# Fitting a minibinder to a bacterial alpha/beta hydrolase

A tryptophan in a loop was the landmark of this site on a bacterial alpha/beta hydrolase. Around it lay a tyrosine, a short helical stretch and several loops rich in polar residues. A 64-residue minibinder faced this surface, mainly with its second helix.

Target sequence: MTHYFIIPGYQGSGADHWQTWIESTQPNFHRIQQRDWDNPDIEEWADNIDKAIAGYDPESVVLVAHSLGCLTVAEWVKRYNRRVKAALLVAPPDVDVIREKVDDRLVRETPTQRIPFRTTLVASTNDPWMKIERAEYYARNWGSEFINIGEAGHINSLSGYGEWQQGLEILKKLG

Starting binder: MSKAERRKRVEALYAQIQSVAKQLRRDGGGNPELRKELRRLIFQLMDQSDREEAREFLRRLARR

Predicted starting complex, target first:
Amino acid sequence: MTHYFIIPGYQGSGADHWQTWIESTQPNFHRIQQRDWDNPDIEEWADNIDKAIAGYDPESVVLVAHSLGCLTVAEWVKRYNRRVKAALLVAPPDVDVIREKVDDRLVRETPTQRIPFRTTLVASTNDPWMKIERAEYYARNWGSEFINIGEAGHINSLSGYGEWQQGLEILKKLG
Amino acid sequence: MSKAERRKRVEALYAQIQSVAKQLRRDGGGNPELRKELRRLIFQLMDQSDREEAREFLRRLARR
Repeated sequence: MTHYFIIPGYQGSGADHWQTWIESTQPNFHRIQQRDWDNPDIEEWADNIDKAIAGYDPESVVLVAHSLGCLTVAEWVKRYNRRVKAALLVAPPDVDVIREKVDDRLVRETPTQRIPFRTTLVASTNDPWMKIERAEYYARNWGSEFINIGEAGHINSLSGYGEWQQGLEILKKLG
Repeated sequence: MSKAERRKRVEALYAQIQSVAKQLRRDGGGNPELRKELRRLIFQLMDQSDREEAREFLRRLARR
């Protein structure tokens, strides 16, 4: 039986977010808990992934991440060097954009370590957090299948991604 | 929300960012609660913008 772990980014993915829609319409979804969704700590967030999945067979775990959640997964791999069945990595932000425009203490380096299990990276051509070519660079380093879905903004509720049937279909191929 | 309403919301976020940045600078730059609030507002501005709007407002922000 596959268990899906939702890994939100900043502010925890509210009621209109596609992660919430999938969680509410599909079985065996578990949302990762974090202490403060408004004050990200990538290392703390990665530790909480490890704690949440500890009771599950790794071959049964699929991670479902958006935005900063994608960087959280990368940090978790770096810190724990563990495998799970797969991860869906939707709209990762460019570390350099975060460091320059938001806070140079939040993340320090581009996550280039290969992820030792199946991943799919979904990217948008007009994401304010990430250029499409840079998203391809992340995917090559991580070893991810790369899917460009066109002009989808940051792939969040504000860009029209609440009920996201295409995303659900992509996710089911990983499960 | 219409593009006009979204633009007004982004302008309001920009004004809030300027205000918090000014307070943070006055307080020596290290106040953790002001830094947390500034980070929150910038995340919101980026998330509520398309690429062109975000580029415009970040350029304006950098000038201050």

At the start, binder residues F43, M46 and D47 all met that tryptophan, W129. Farther along, binder K36 and R39 formed salt bridges with target D36 and D103, respectively. All structures and binding effects here were computed rather than measured. In each round, a script mutated the best design so far, called the template.

Round 1. F43L shrank a binder side chain that lay against target Y10, V102, L106 and W129, while S49D changed a loop serine that grazed target P128. Together they decreased predicted affinity, and the template stayed. No reliable pose emerged. Leucine may have filled the hydrophobic patch less well than an aromatic ring, though the new charge could also have mattered.

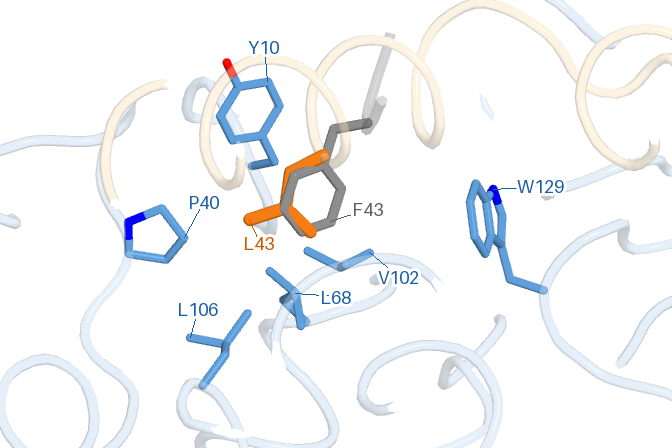
F43L with target Y10, V102, L106 and W129, showing the old side chain in gray, the new in orange and target residues in blue. Here and below, any dashes link polar atoms that lie close in one sampled model; only those that persist from model to model count as bonds in the text.

Round 2. R55D reversed the charge at a position in the binder's third helix that had no lasting target contact. In the modelled complex, the variant bound more favorably than the template and replaced it. D55 made no lasting contact either, so direct contacts did not explain the gain.

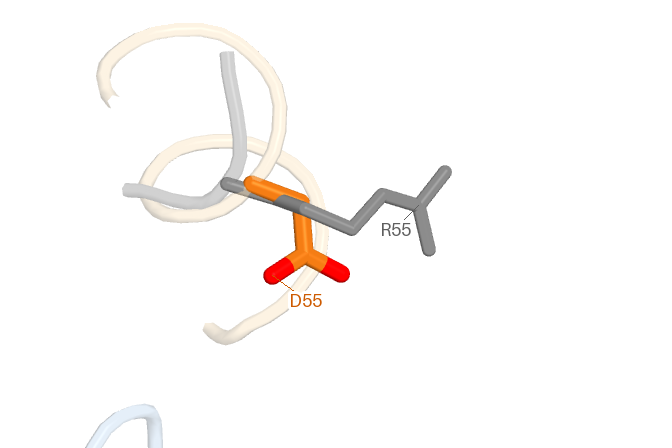
R55D, with no target residue near enough to draw.

Round 3. D47V removed a binder aspartate that hydrogen-bonded to target W129 and had a backbone hydrogen bond with N156, while S49Y enlarged the serine beside target P128. Incorporating both was predicted to reduce affinity sharply, and they were dropped. The binder could not be placed with confidence. Valine's side chain cannot accept a hydrogen bond, a plausible cost alongside the tyrosine's bulk.

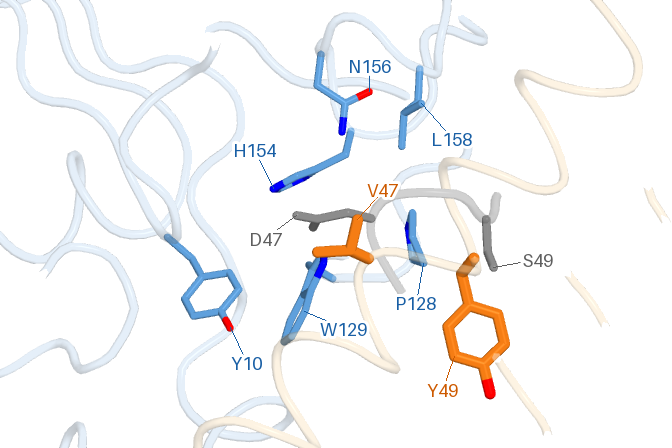
D47V and S49Y with target P128, W129, N156 and L158.

Round 4. Q44N shortened a binder residue that brushed target Q11, and D47P replaced the aspartate bonded to target W129 and N156. Under these mutations, predicted affinity fell steeply, leaving the template unchanged. There was no dependable pose. Proline lacks the carboxylate and may also have distorted the helix.

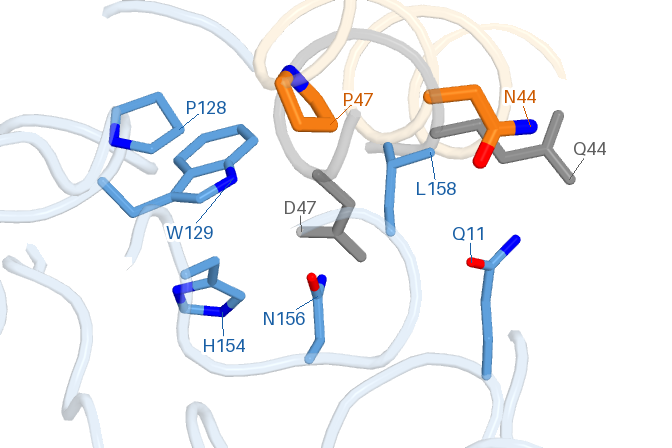
Q44N and D47P with target Q11, W129 and N156.

Round 5. R39M came with M46I. Binder R39 had hydrogen-bonded to target N39, paired with D103 and leaned on V102 and L106, while binder M46 rested on target P128 and W129. The pair decreased predicted affinity and was not kept. The binder took a different pose, with M39 on target V107 and I46 against target P93, I98, W129 and H154. Losing the arginine's polar anchors may have let it shift.

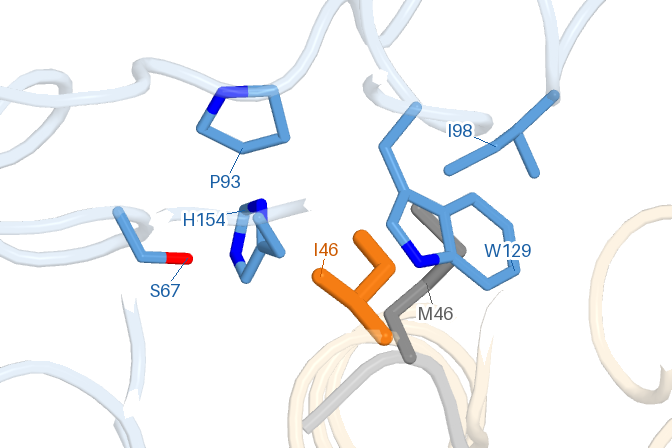
M46I with target P93, I98, W129 and H154, the earlier binder overlaid on the variant's pose.

Round 6. F43A stripped away the binder ring facing target Y10, V102, L106 and W129, and M46H replaced the methionine on target P128 and W129. The variant was modelled to bind far less favorably than the template and was discarded. It had no convincing pose, probably because so much nonpolar surface around W129 vanished at once.

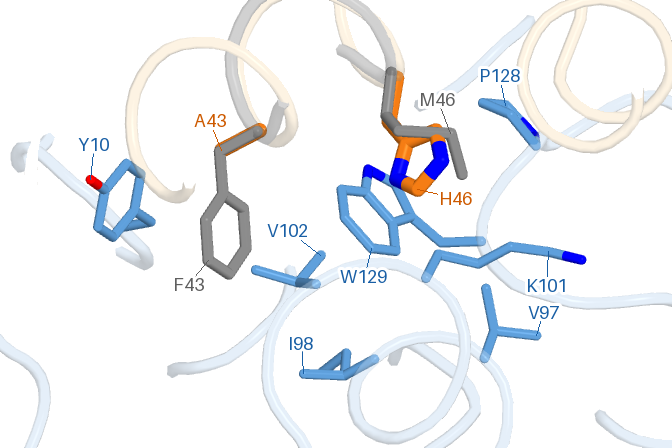
F43A and M46H overlaid on the earlier pose, with target Y10, V102, P128 and W129.

Round 7. F43T put a small polar residue in place of that same ring, and S49K added charge beside target P128. Incorporating them reduced expected affinity, so the template stood. Binder T43 reached target Y10 and W129 but no longer V102 or L106, and K49 only skimmed target P128. Binder K36 and R39 gained contacts, while D47 and R51 lost hydrogen bonds. Poorer coverage of the hydrophobic patch was a likely contributor.

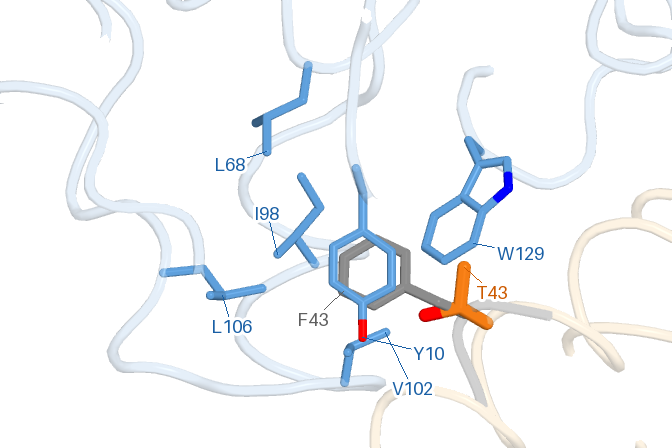
F43T with target Y10, V102, L106 and W129.

Round 8. M46F made the binder residue on target P128 and W129 aromatic, and R64Q changed the binder's C-terminal residue, which had no stable contact. With these mutations, computed affinity moved downward, and neither was retained. F46 kept both partners and added target K101, while Q64 stayed clear. However, binder R51 lost contacts with target T125, N126 and D127, suggesting that the ring was accommodated at a cost to its neighbors.

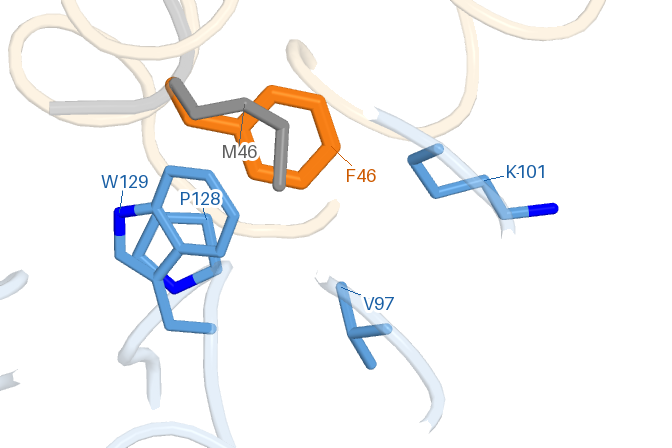
M46F with target V97, K101, P128 and W129.

Round 9. D50E lengthened a binder loop residue resting on target N126, and A54G removed a methyl group that grazed target P128. The changes decreased predicted affinity and were set aside. E50 only brushed target N126 and P128, G54 had no persistent contact, and binder R39 lost its packing against target L106. A looser fit or a helix weakened by glycine could have been responsible.

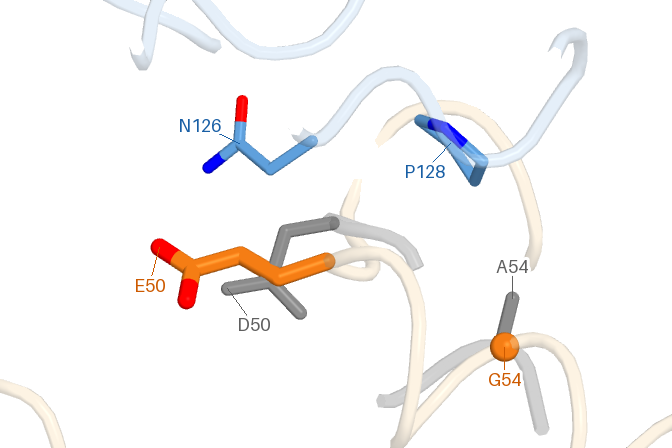
D50E and A54G with target N126 and P128.

Round 10. R35Y replaced a binder arginine in faint contact with target D103, alongside M46F at the position on target P128 and W129. In the modelled complex, this variant bound less favorably than the template, which remained. Y35 found no steady partner, and F46 again added target K101. Binder R39 gained a hydrogen bond to the backbone of target D38, but binder R51 stopped packing against target D127, possibly the same trade-off as in round 8.

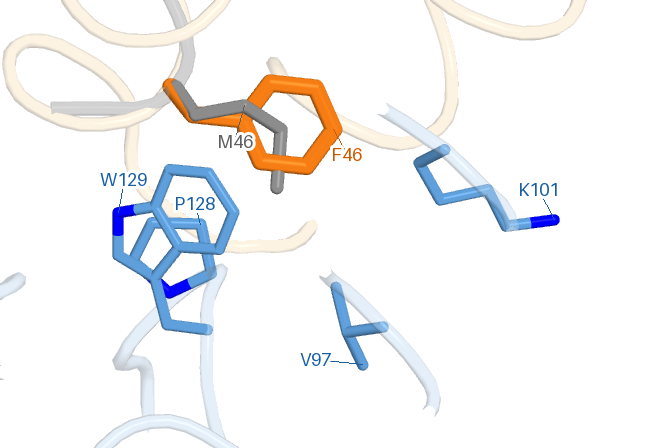
M46F beside target K101, P128 and W129.

Round 11. M46A cut back the binder side chain on target P128 and W129, while D50E extended the one on target N126. Incorporating the pair greatly reduced predicted affinity, and it was rejected. No trustworthy pose was found. D50E had been part of a milder loss in round 9, hinting that position 46 needed bulk, although neither mutation was tested alone.

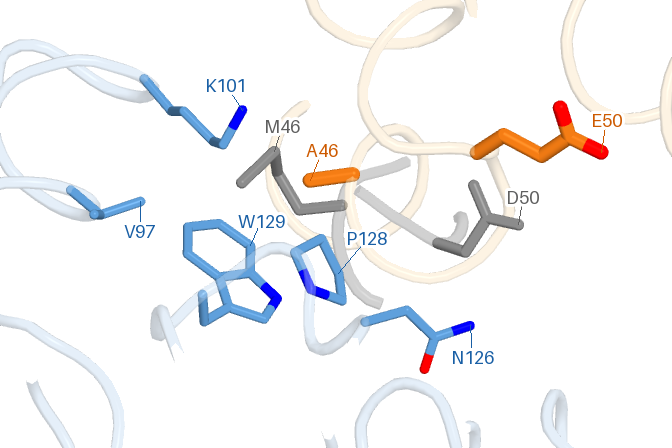
M46A and D50E with target K101, N126, P128 and W129.

Round 12. R40K altered a binder residue in light contact with target Y10 and Q11, and M46F again replaced the methionine on target P128 and W129. Under this combination, predicted affinity declined, so the template held. K40 settled against target Y10 and made a backbone hydrogen bond with it, binder K36 reached target D38, and F46 added target K101. Binder R51 once more lost its packing on target D127, which may have offset those gains.

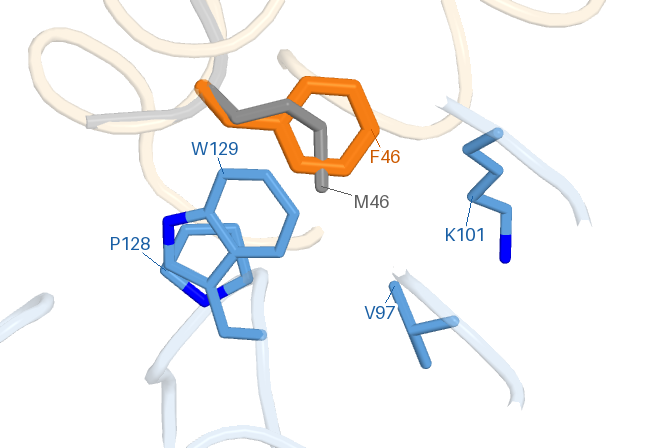
M46F among target V97, K101, P128 and W129.

Round 13. D47L replaced the binder's hydrogen-bonding partner for target W129 and N156. R51M replaced an arginine that bonded to the backbone of target T125, N126, D127 and M130 and lay along that loop. The variant was computed to bind far less favorably and was abandoned. Its placement was uncertain, plausibly because two nonpolar side chains could not supply the lost hydrogen bonds.

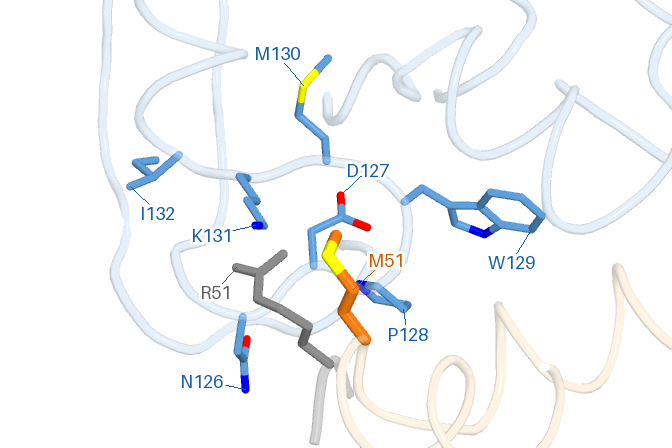
R51M overlaid on the earlier pose, with target N126, D127, P128, M130 and K131.

Round 14. R39M removed the binder arginine linked to target N39 and D103, and A54F enlarged the alanine just touching target P128. Incorporating both cut expected affinity severely, and the template was unchanged. No clear pose remained. Lost polar anchors, crowding near P128 or both could have explained it.

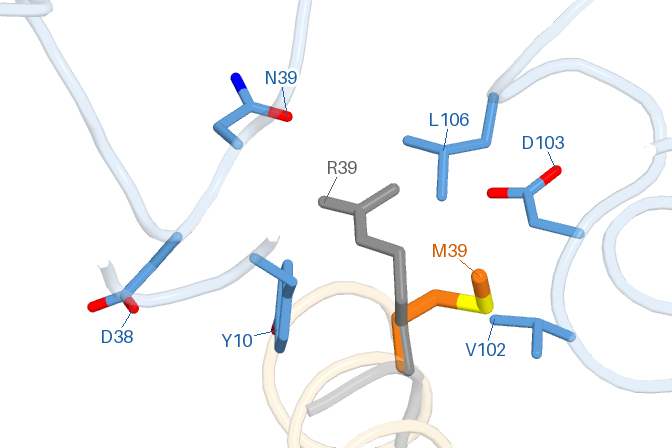
R39M overlaid on the earlier pose, with target N39, V102, D103 and L106.

Round 15. R40K, at the binder position brushing target Y10 and Q11, was paired with F43W, which enlarged the ring on target Y10, V102, L106 and W129. Under these mutations, predicted affinity moved upward, and both entered the template. W43 kept those partners and added target I98, K40 lay against target Q11, and binder K36 gained target D38. The broader ring probably filled the patch more fully, though the lysine may have shared the credit.

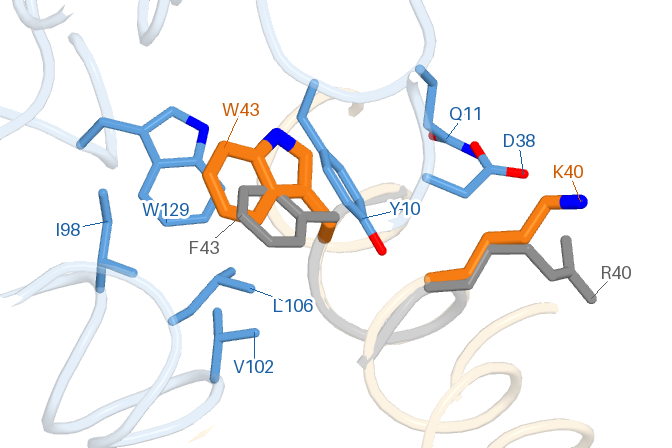
R40K and F43W with target Y10, Q11, I98, V102 and W129.

Round 16. I42K changed a binder isoleucine resting on target V102, and M46F replaced the methionine on target P128 and W129. The changes increased predicted affinity and were carried forward. K42 still met V102, presumably through its hydrocarbon stem, and F46 lay against target K101 and W129. Binder D47 exchanged its backbone hydrogen bond with target N156 for another hydrogen bond to that residue, and binder L58 reached target E100. Binder W43 lost target V102, and binder R51 lost a backbone bond to target N126. F46 may have needed W43 or K42 nearby, but the contacts did not settle this.

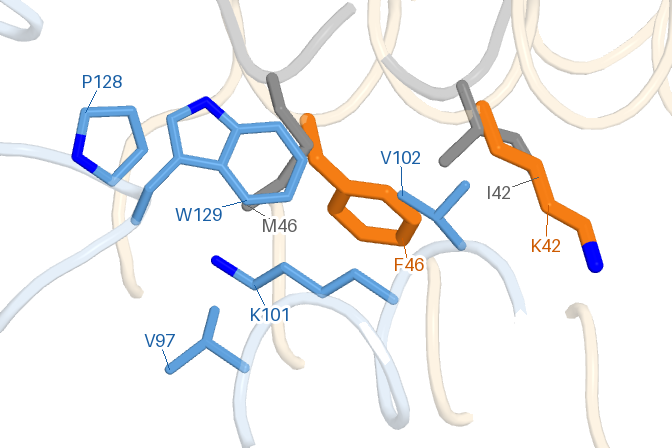
I42K and M46F with target K101, V102, P128 and W129.

The best design came from round 16 and carried R40K, I42K, F43W, M46F and R55D. It was predicted to bind far better than the starting binder, with a confidently modelled interface.

Final binder: MSKAERRKRVEALYAQIQSVAKQLRRDGGGNPELRKELRKLKWQLFDQSDREEADEFLRRLARR

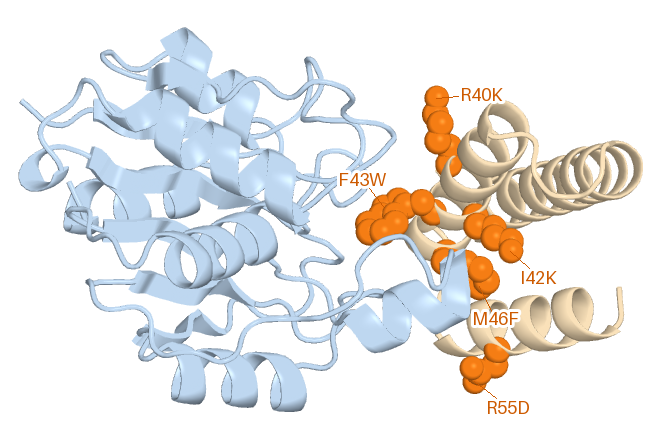
The final complex, with the target in pale blue, the binder in pale orange and side chains that differ from the start as orange spheres.

The predictions favored a hydrophobic center flanked by polar anchors. Binder position 43 did best with a large aromatic against target Y10, I98 and W129. Position 46 suited a substantial nonpolar side chain beside W129, with phenylalanine favored only in the company of binder W43 and K42. Around them, the preferred design kept aspartate at 47 for target W129 and N156, arginine at 39 for target N39 and D103, and lysines at 36 and 40 for target D36 and D38. Aspartate at 55 helped without a direct contact.

The predictions disfavored designs that shrank position 43, cut 46 to alanine, or replaced D47 or R39. Those mutations always came paired with others, so the individual lessons remained inferences.